Biochemist: The target is an HTH LytTR-type domain-containing protein from Arcticibacterium luteifluviistationis: MKILNQPKFLNQTEPSMISHLQASSNYTVLTMKNGKKLISAYHLKTFEILFSDEDFIRINRANLVNSSFIKRTVLSDHGIYIQLKNKEEILIPRRRKAMLQEKYPNLFTTSQTTL

The starting binder is a nanobody: QVQLQESGGGLVQPGGSLRLSCAASGLTYSDNGIGWFRQAPGKEREFVAMISLSSGFTDYADSVKGRFTISRDNGKNTVYLQMDSLKPEDTAVYYCAATSDTIFYYTDPDGYDSWGQGTQVTVSS

Predicted complex (target, then binder):
């Protein structure tokens, strides 16, 4: 089913090769697992819909992450973070914790507490 | 159609500064990006910085973050690369590049359609 026009790059790119997507003002930056980056004029929400059958997790307003690229979840005094395999850290907003824990319980089974 | 001309290269001592200019002509719509790449002898072209002309989004290679700043001229199709705290490893031919694609690999030379001739930057002790 196509509710939206599919970007042409998907003809040449498997979603599994993407590590994460980040909203930037009016654009979305896609980081590939090999470290290359793309910029797209599509909103992050468009990619969330396009990848709804894939293993991507919307962590917060600005970040859509391939679950295969998540290294761990870290619990600290300053909040809860996703650490990616490239060591980038993404905040889990307090309001999203309960929903993420319910929908993706495995995301929190290997978390580490940091003080 | 799009034509790019770099200028501002030269010889500078370590710790010095240079400002490169990329004059672009033939741009008919500005939802595209301008990138700077560099190539040292015997190496492949590598990404340095990019700016999206429509949004102002910028990004930098890790090796130049905090030292280099990309910007654009208001009212002209000129993009600048301010290079501060220069190091010998910054020695290279610097190229500007442009693309009209709305989705493109901006860290890869293959993401760009048009290229300038390059300007030499030499940082020597």
């Amino acid at each position: 089913m196509k509710i939206l026009n599919q970007p042409k790059f998907l003809n040449q790119t498997e979603p599994s090769m993407i590590s994460h997507l980040q909203a930037s003002s009016n654009y979305t930056v896609l980081t590939m697992k090999n470290g290359k980056k793309l910029i797209s004029a599509y909103h992050l929400k468009t990619f969330e819909i396009l990848f709804s059958d894939e293993d991507f997790i919307r962590i917060n307003r600005a970040n859509l992450v391939n679950s295969s690229f998540i290294k761990r979840t870290v619990l600290s005094d300053h909040g809860i973070y996703i650490q990616l395999k490239n060591k980038e850290e993404i905040l889990i907003p307090r309001r999203r914790k309960a929903m993420l824990q319910e929908k993706y319980p495995n995301l929190f089974t290997t978390s580490q507490t940091t003080l | 159609q799009v034509q790019l001309q770099e200028s501002g290269g030269g010889l500078v001592q370590p710790g010095g500064s240079l400002r490169l200019s990329c004059a672009a002509s033939g741009l008919t719509y500005s939802d595209n990006g301008i990138g700077w790449f560099r190539q040292a002898p015997g190496k492949e072209r590598e990404f340095v910085a990019m700016i999206s002309l429509s949004s102002g989004f910028t990004d930098y290679a890790d090796s130049v973050k905090g030292r280099f700043t990309i910007s654009r001229d208001n009212g002209k199709n000129t993009v600048y690369l301010q290079m501060d705290s220069l190091k010998p490893e910054d020695t290279a031919v610097y190229y500007c590049a442009a693309t009209s694609d709305t989705i493109f690999y901006y860290t890869d030379p293959d993401g760009y359609d048009s290229w300038g001739q390059g300007t030499q930057v030499t940082v020597s002790s």

Where do they meet?

Structural biologist: Mainly along the target strand from Lys36 to Ser40, numbering each chain sequentially rather than by an antibody scheme. In the binder's CDR3, Phe104 and Tyr106 pair their backbones with target Ile39 and Lys37, while CDR2 lies against target Tyr27, Val29 and Ile39. All structures and binding effects here are computed, not measured.

Biochemist: Call the best design so far the template. In the first trial, does the binder hold more tightly with Ser52 to Met, Ser55 to Gly, Thr102 to Met and Ile103 to Val?

Structural biologist: Yes, predicted binding is tighter, and this becomes the template. Met52 rests against target Tyr27 and Ile39, which serine only grazed. That hydrophobic cover may outweigh position 102's lost backbone bond to target Ala41, though no mutation is tested alone.

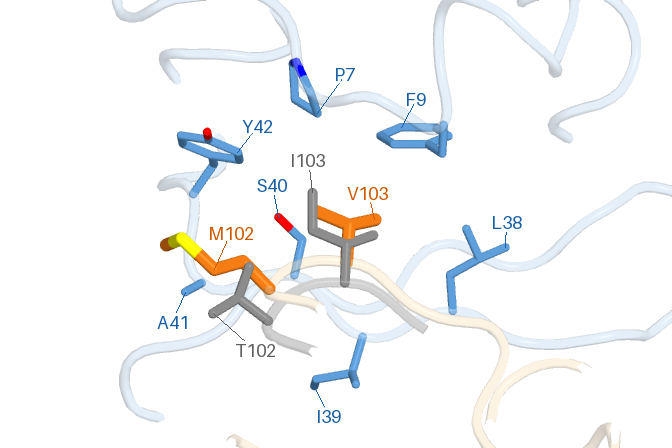
Ile103 to Val and Thr102 to Met near target Phe9 and Ala41, with old side chains gray, new ones orange and target residues blue. In every panel, a dashed line is a polar contact in that particular model; a bond that most other predictions lack is treated as absent in the text.

Biochemist: Imagine the template with only Thr107 to Ile and Asp108 to Ile. How would affinity compare?

Structural biologist: Predicted affinity is lower. The binder loses a hydrogen bond to target Lys37's backbone and a salt bridge to target Lys36. Isoleucine side chains can supply neither.

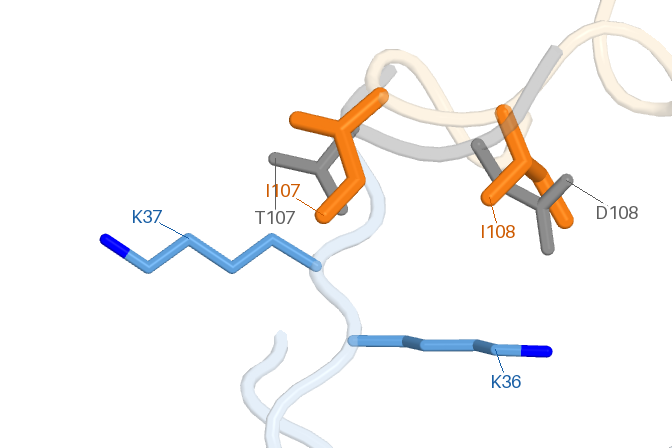
Thr107 to Ile and Asp108 to Ile beside target Lys36 and Lys37.

Biochemist: Do Phe104 to Trp, Tyr105 to Met, Tyr106 to Phe and Asp108 to Leu make it stickier?

Structural biologist: No, it is modelled as less sticky. No reliable bound arrangement emerges, so contacts cannot explain why.

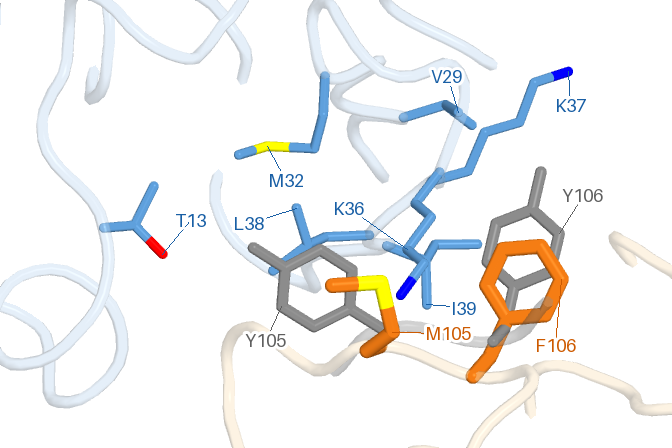
Tyr106 to Phe and Tyr105 to Met with target Val29, Met32 and Leu38.

Biochemist: Can I order Met52 to Ile, Ser54 to Glu and Gly55 to Pro without worrying about losing binding?

Structural biologist: No, binding is expected to drop. Ile52 keeps methionine's partners, and Glu54 and Pro55 both engage target Tyr27, so the contacts offer no clear cause. Proline might strain the loop.

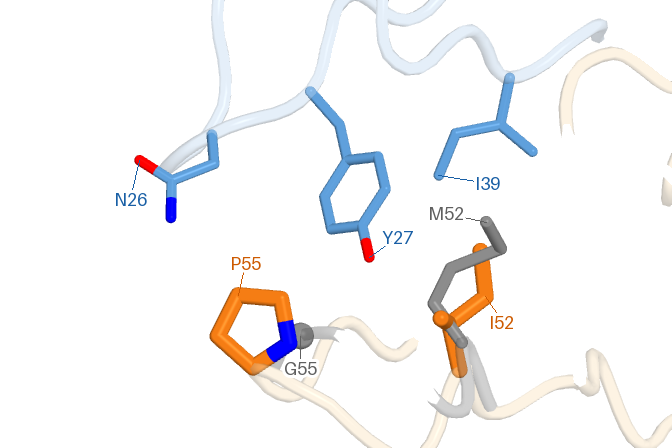
Met52 to Ile and Gly55 to Pro near target Tyr27 and Ile39.

Biochemist: True or false: Met52 to Arg, Phe104 to Thr and Tyr106 to Gln strengthen binding.

Structural biologist: False; predicted binding is far weaker, and the binder's placement is uncertain. All three original side chains touch target Ile39, a hydrophobic surface that polar replacements probably suit poorly.

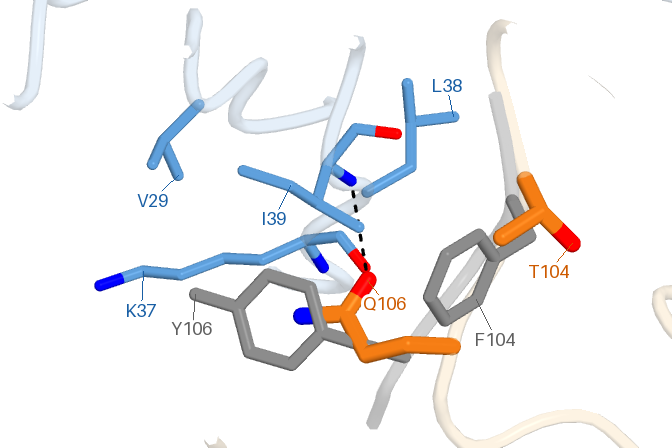
Tyr106 to Gln and Phe104 to Thr with target Val29 and Ile39.

Biochemist: Does the variant with Phe104 to His and Tyr106 to Ser bind more tightly than the template?

Structural biologist: No, computed binding is much weaker, with no dependable complex. Met52 stays this time, suggesting that losing these two rings beside target Ile39 is damaging enough.

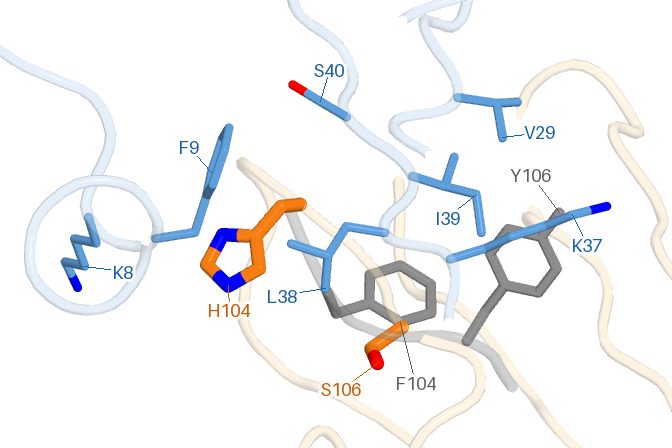
Phe104 to His and Tyr106 to Ser with target Lys37, Leu38 and Ile39.

Biochemist: Suppose the only differences are Ser54 to Arg, Phe104 to Tyr and Tyr105 to Asp. What happens to affinity?

Structural biologist: It is predicted to be comparable, so the template stays. Tyr104 preserves phenylalanine's contacts, and Asp105 gains a salt bridge to target Lys36, but binder Tyr106 loses its backbone bond to target Lys37. Gains and losses may cancel.

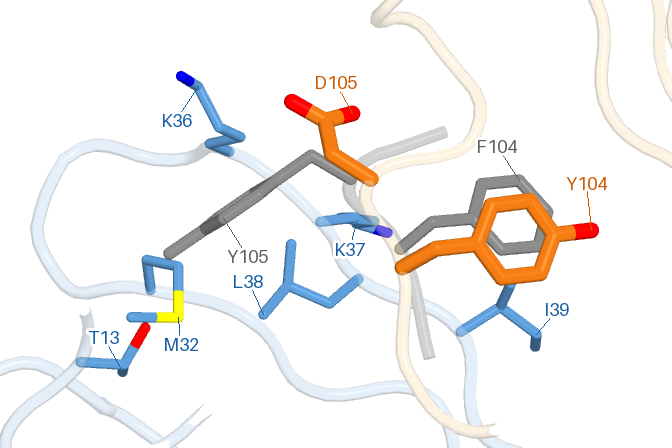
Tyr105 to Asp and Phe104 to Tyr beside target Lys36 and Ile39.

Biochemist: Is it stickier with Val103 to Leu, Tyr105 to Trp and Tyr106 to Leu?

Structural biologist: No, less sticky in the prediction. Leu103 and Trp105 retain the old partners, but Leu106 no longer reaches target Val29 or Leu38, and binder Thr107 loses its hydrogen bond. Those losses may be responsible.

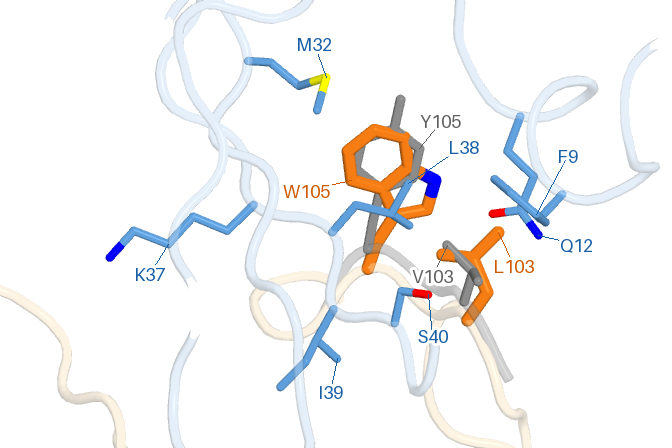
Tyr105 to Trp and Val103 to Leu near target Phe9, Met32 and Leu38.

Biochemist: Could I safely order Tyr105 to Ile, Tyr106 to Phe and Asp108 to Phe?

Structural biologist: No, expected binding falls. Phe106 keeps tyrosine's contacts, so likelier causes are Ile105 losing touch with target Met32 and Lys36, and Phe108 giving up the salt bridge.

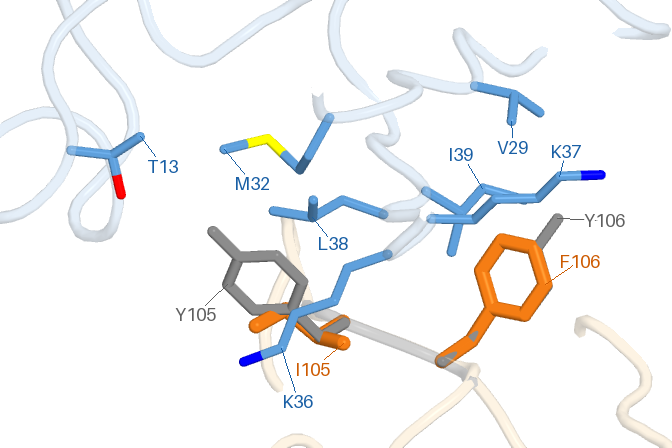
Tyr106 to Phe and Tyr105 to Ile near target Met32, Lys36 and Leu38.

Biochemist: True or false: Tyr29 to Pro, Asp101 to Ala and Tyr105 to Asp strengthen binding.

Structural biologist: True, predicted binding improves, giving a new template. Asp105 trades contact with target Met32 for a salt bridge to target Lys36. Yet it also appeared in the trial that came out level, so the accompanying mutations seem to matter, although binder positions 29 and 101 make no lasting target contact.

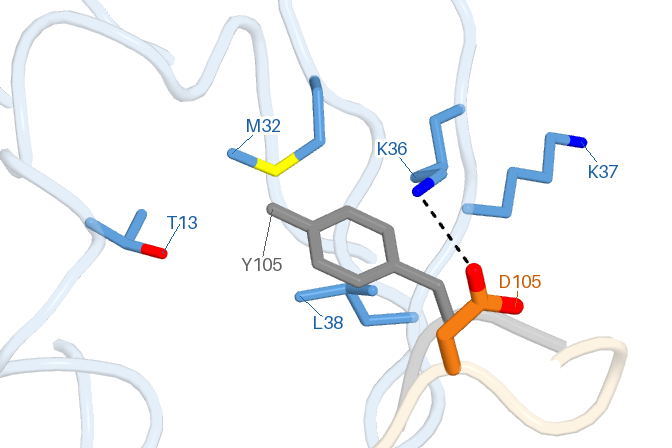
Tyr105 to Asp beside target Met32, Lys36 and Leu38.

Biochemist: Is binding tighter with Leu53 to Ile, Phe104 to Leu, Asp105 to Leu and Tyr106 to Trp?

Structural biologist: No, it is modelled as far weaker, without a trustworthy bound structure. Removing the charge facing target Lys36 while reshaping both aromatic positions plausibly spoils the fit.

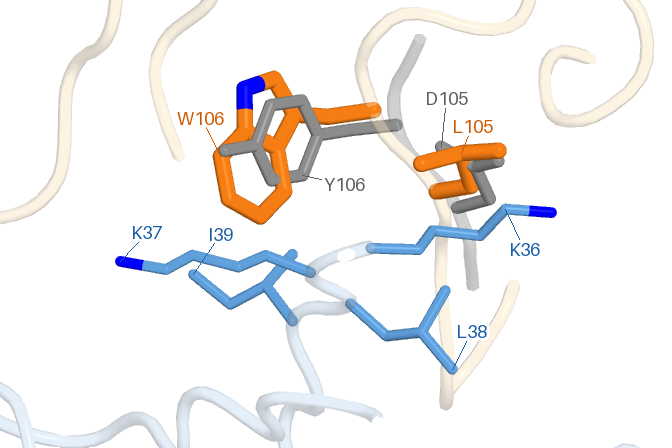
Asp105 to Leu and Tyr106 to Trp with target Lys36 and Ile39.

Biochemist: Picture Ser54 to Thr, Gly56 to Phe, Phe57 to Leu and Val103 to Ile. How does affinity compare?

Structural biologist: Computed affinity is lower. Leu57 exchanges target Val29 for Tyr27, Ile103 exchanges target Tyr42 for Phe47, and Phe56 adds bulk with hardly any contact. No single cause stands out.

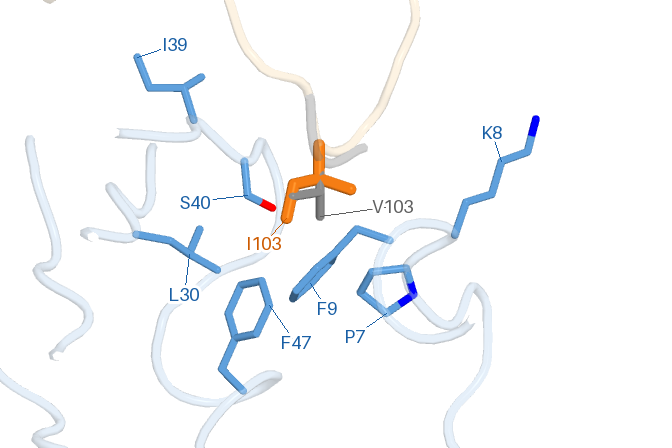
Val103 to Ile near target Pro7, Phe9 and Phe47.

Biochemist: Do Ser54 to Gly and Gly111 to Glu make the binder stickier?

Structural biologist: Yes, it is predicted to be stickier, and both join the template. Gly54 keeps the backbone hydrogen bond to target Tyr27 but sheds serine's other contacts, while Glu111 has no consistent target partner. Binder Thr107 gains a hydrogen bond to target Lys36, so the benefit may be indirect.

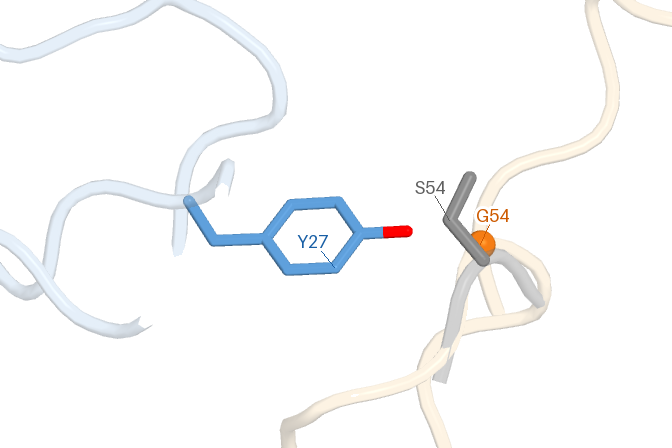
Ser54 to Gly beside target Tyr27.

Biochemist: Can I order Leu53 to Thr, Gly55 to Leu and Phe104 to His without losing binding?

Structural biologist: No, a large drop is expected, and the binder cannot be placed reliably. Histidine may cover target Ile39 poorly, but the CDR2 mutations could contribute too.

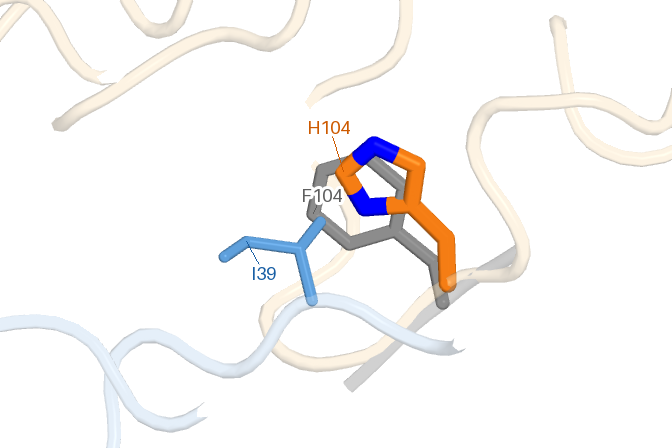
Phe104 to His with target Ile39.

Biochemist: True or false: Gly55 to Leu and Tyr106 to Arg improve binding.

Structural biologist: False; modelled binding weakens sharply. Arg106 still touches target Ile39 and Leu55 only brushes the target, but binder Thr107 loses its bond to target Lys36. A positive charge near the target's lysines may be unfavorable.

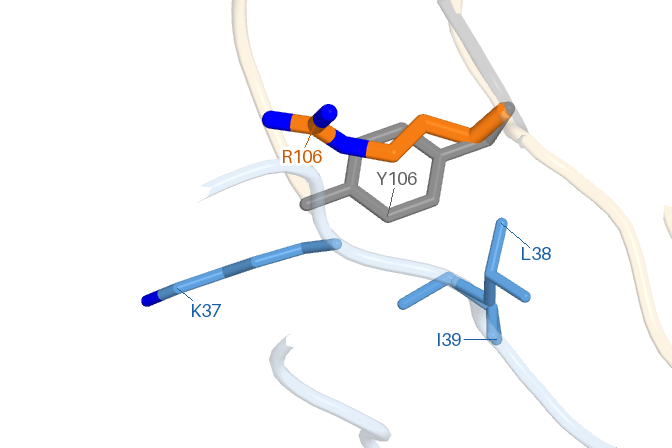
Tyr106 to Arg near target Lys37, Leu38 and Ile39.

Biochemist: Do Gly55 to Arg and Asp105 to Thr give tighter binding?

Structural biologist: No, predicted binding is weaker. Arg55 adds no firm contact, while Thr105 loses the salt bridge to target Lys36 and most contact with target Leu38, which probably accounts for some of the decline.

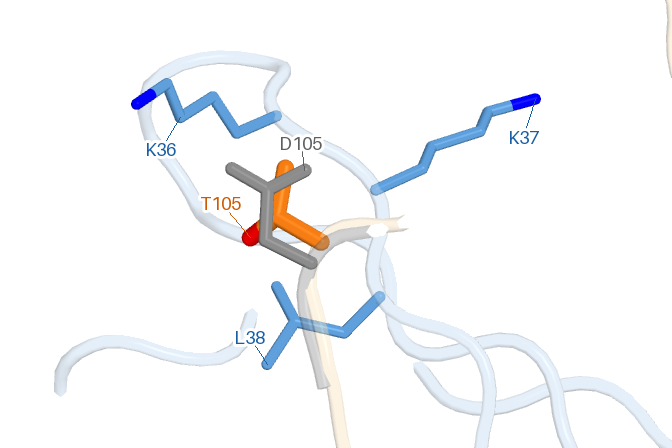
Asp105 to Thr beside target Lys36 and Leu38.

Biochemist: Which design is best overall?

Structural biologist: The template carrying the mutations of the first, tenth and thirteenth trials: QVQLQESGGGLVQPGGSLRLSCAASGLTPSDNGIGWFRQAPGKEREFVAMIMLGGGFTDYADSVKGRFTISRDNGKNTVYLQMDSLKPEDTAVYYCAATSAMVFDYTDPDEYDSWGQGTQVTVSS

It is predicted to bind far better than the start, with moderate confidence in its interface.

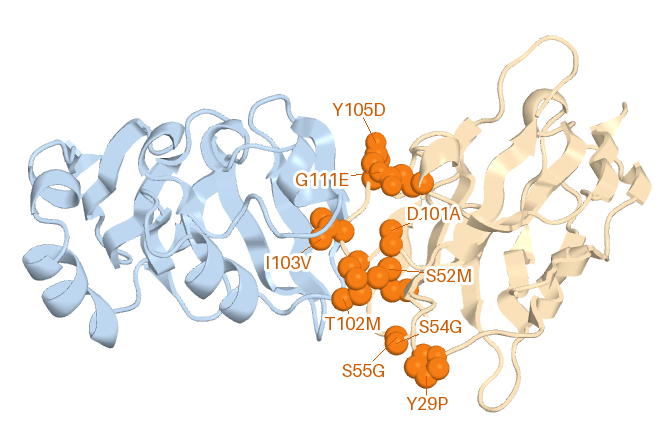
The final complex, with the target pale blue, the binder pale orange and side chains that differ from the start as orange spheres.

Biochemist: So what does this target want from a binder?

Structural biologist: The predictions favor CDR3 backbone pairing with target Ile39 and Ala41, and hydrophobic cover for that Ile39 from binder Met52, Phe57, Phe104 and Tyr106. Nonpolar Met102 and Val103 extend the binder's cover toward target Tyr42 and Phe9. Target Lys36 suits acidic and hydrogen-bonding partners, here Asp105 and Thr107, while small residues suit binder positions 54 and 55 beside target Tyr27.

In the binder, they disfavor replacing Tyr106, bulk at 55, hydrophobic residues at 108, and every replacement tried at 104 except tyrosine. Because the mutations came in groups, each preference remains an inference.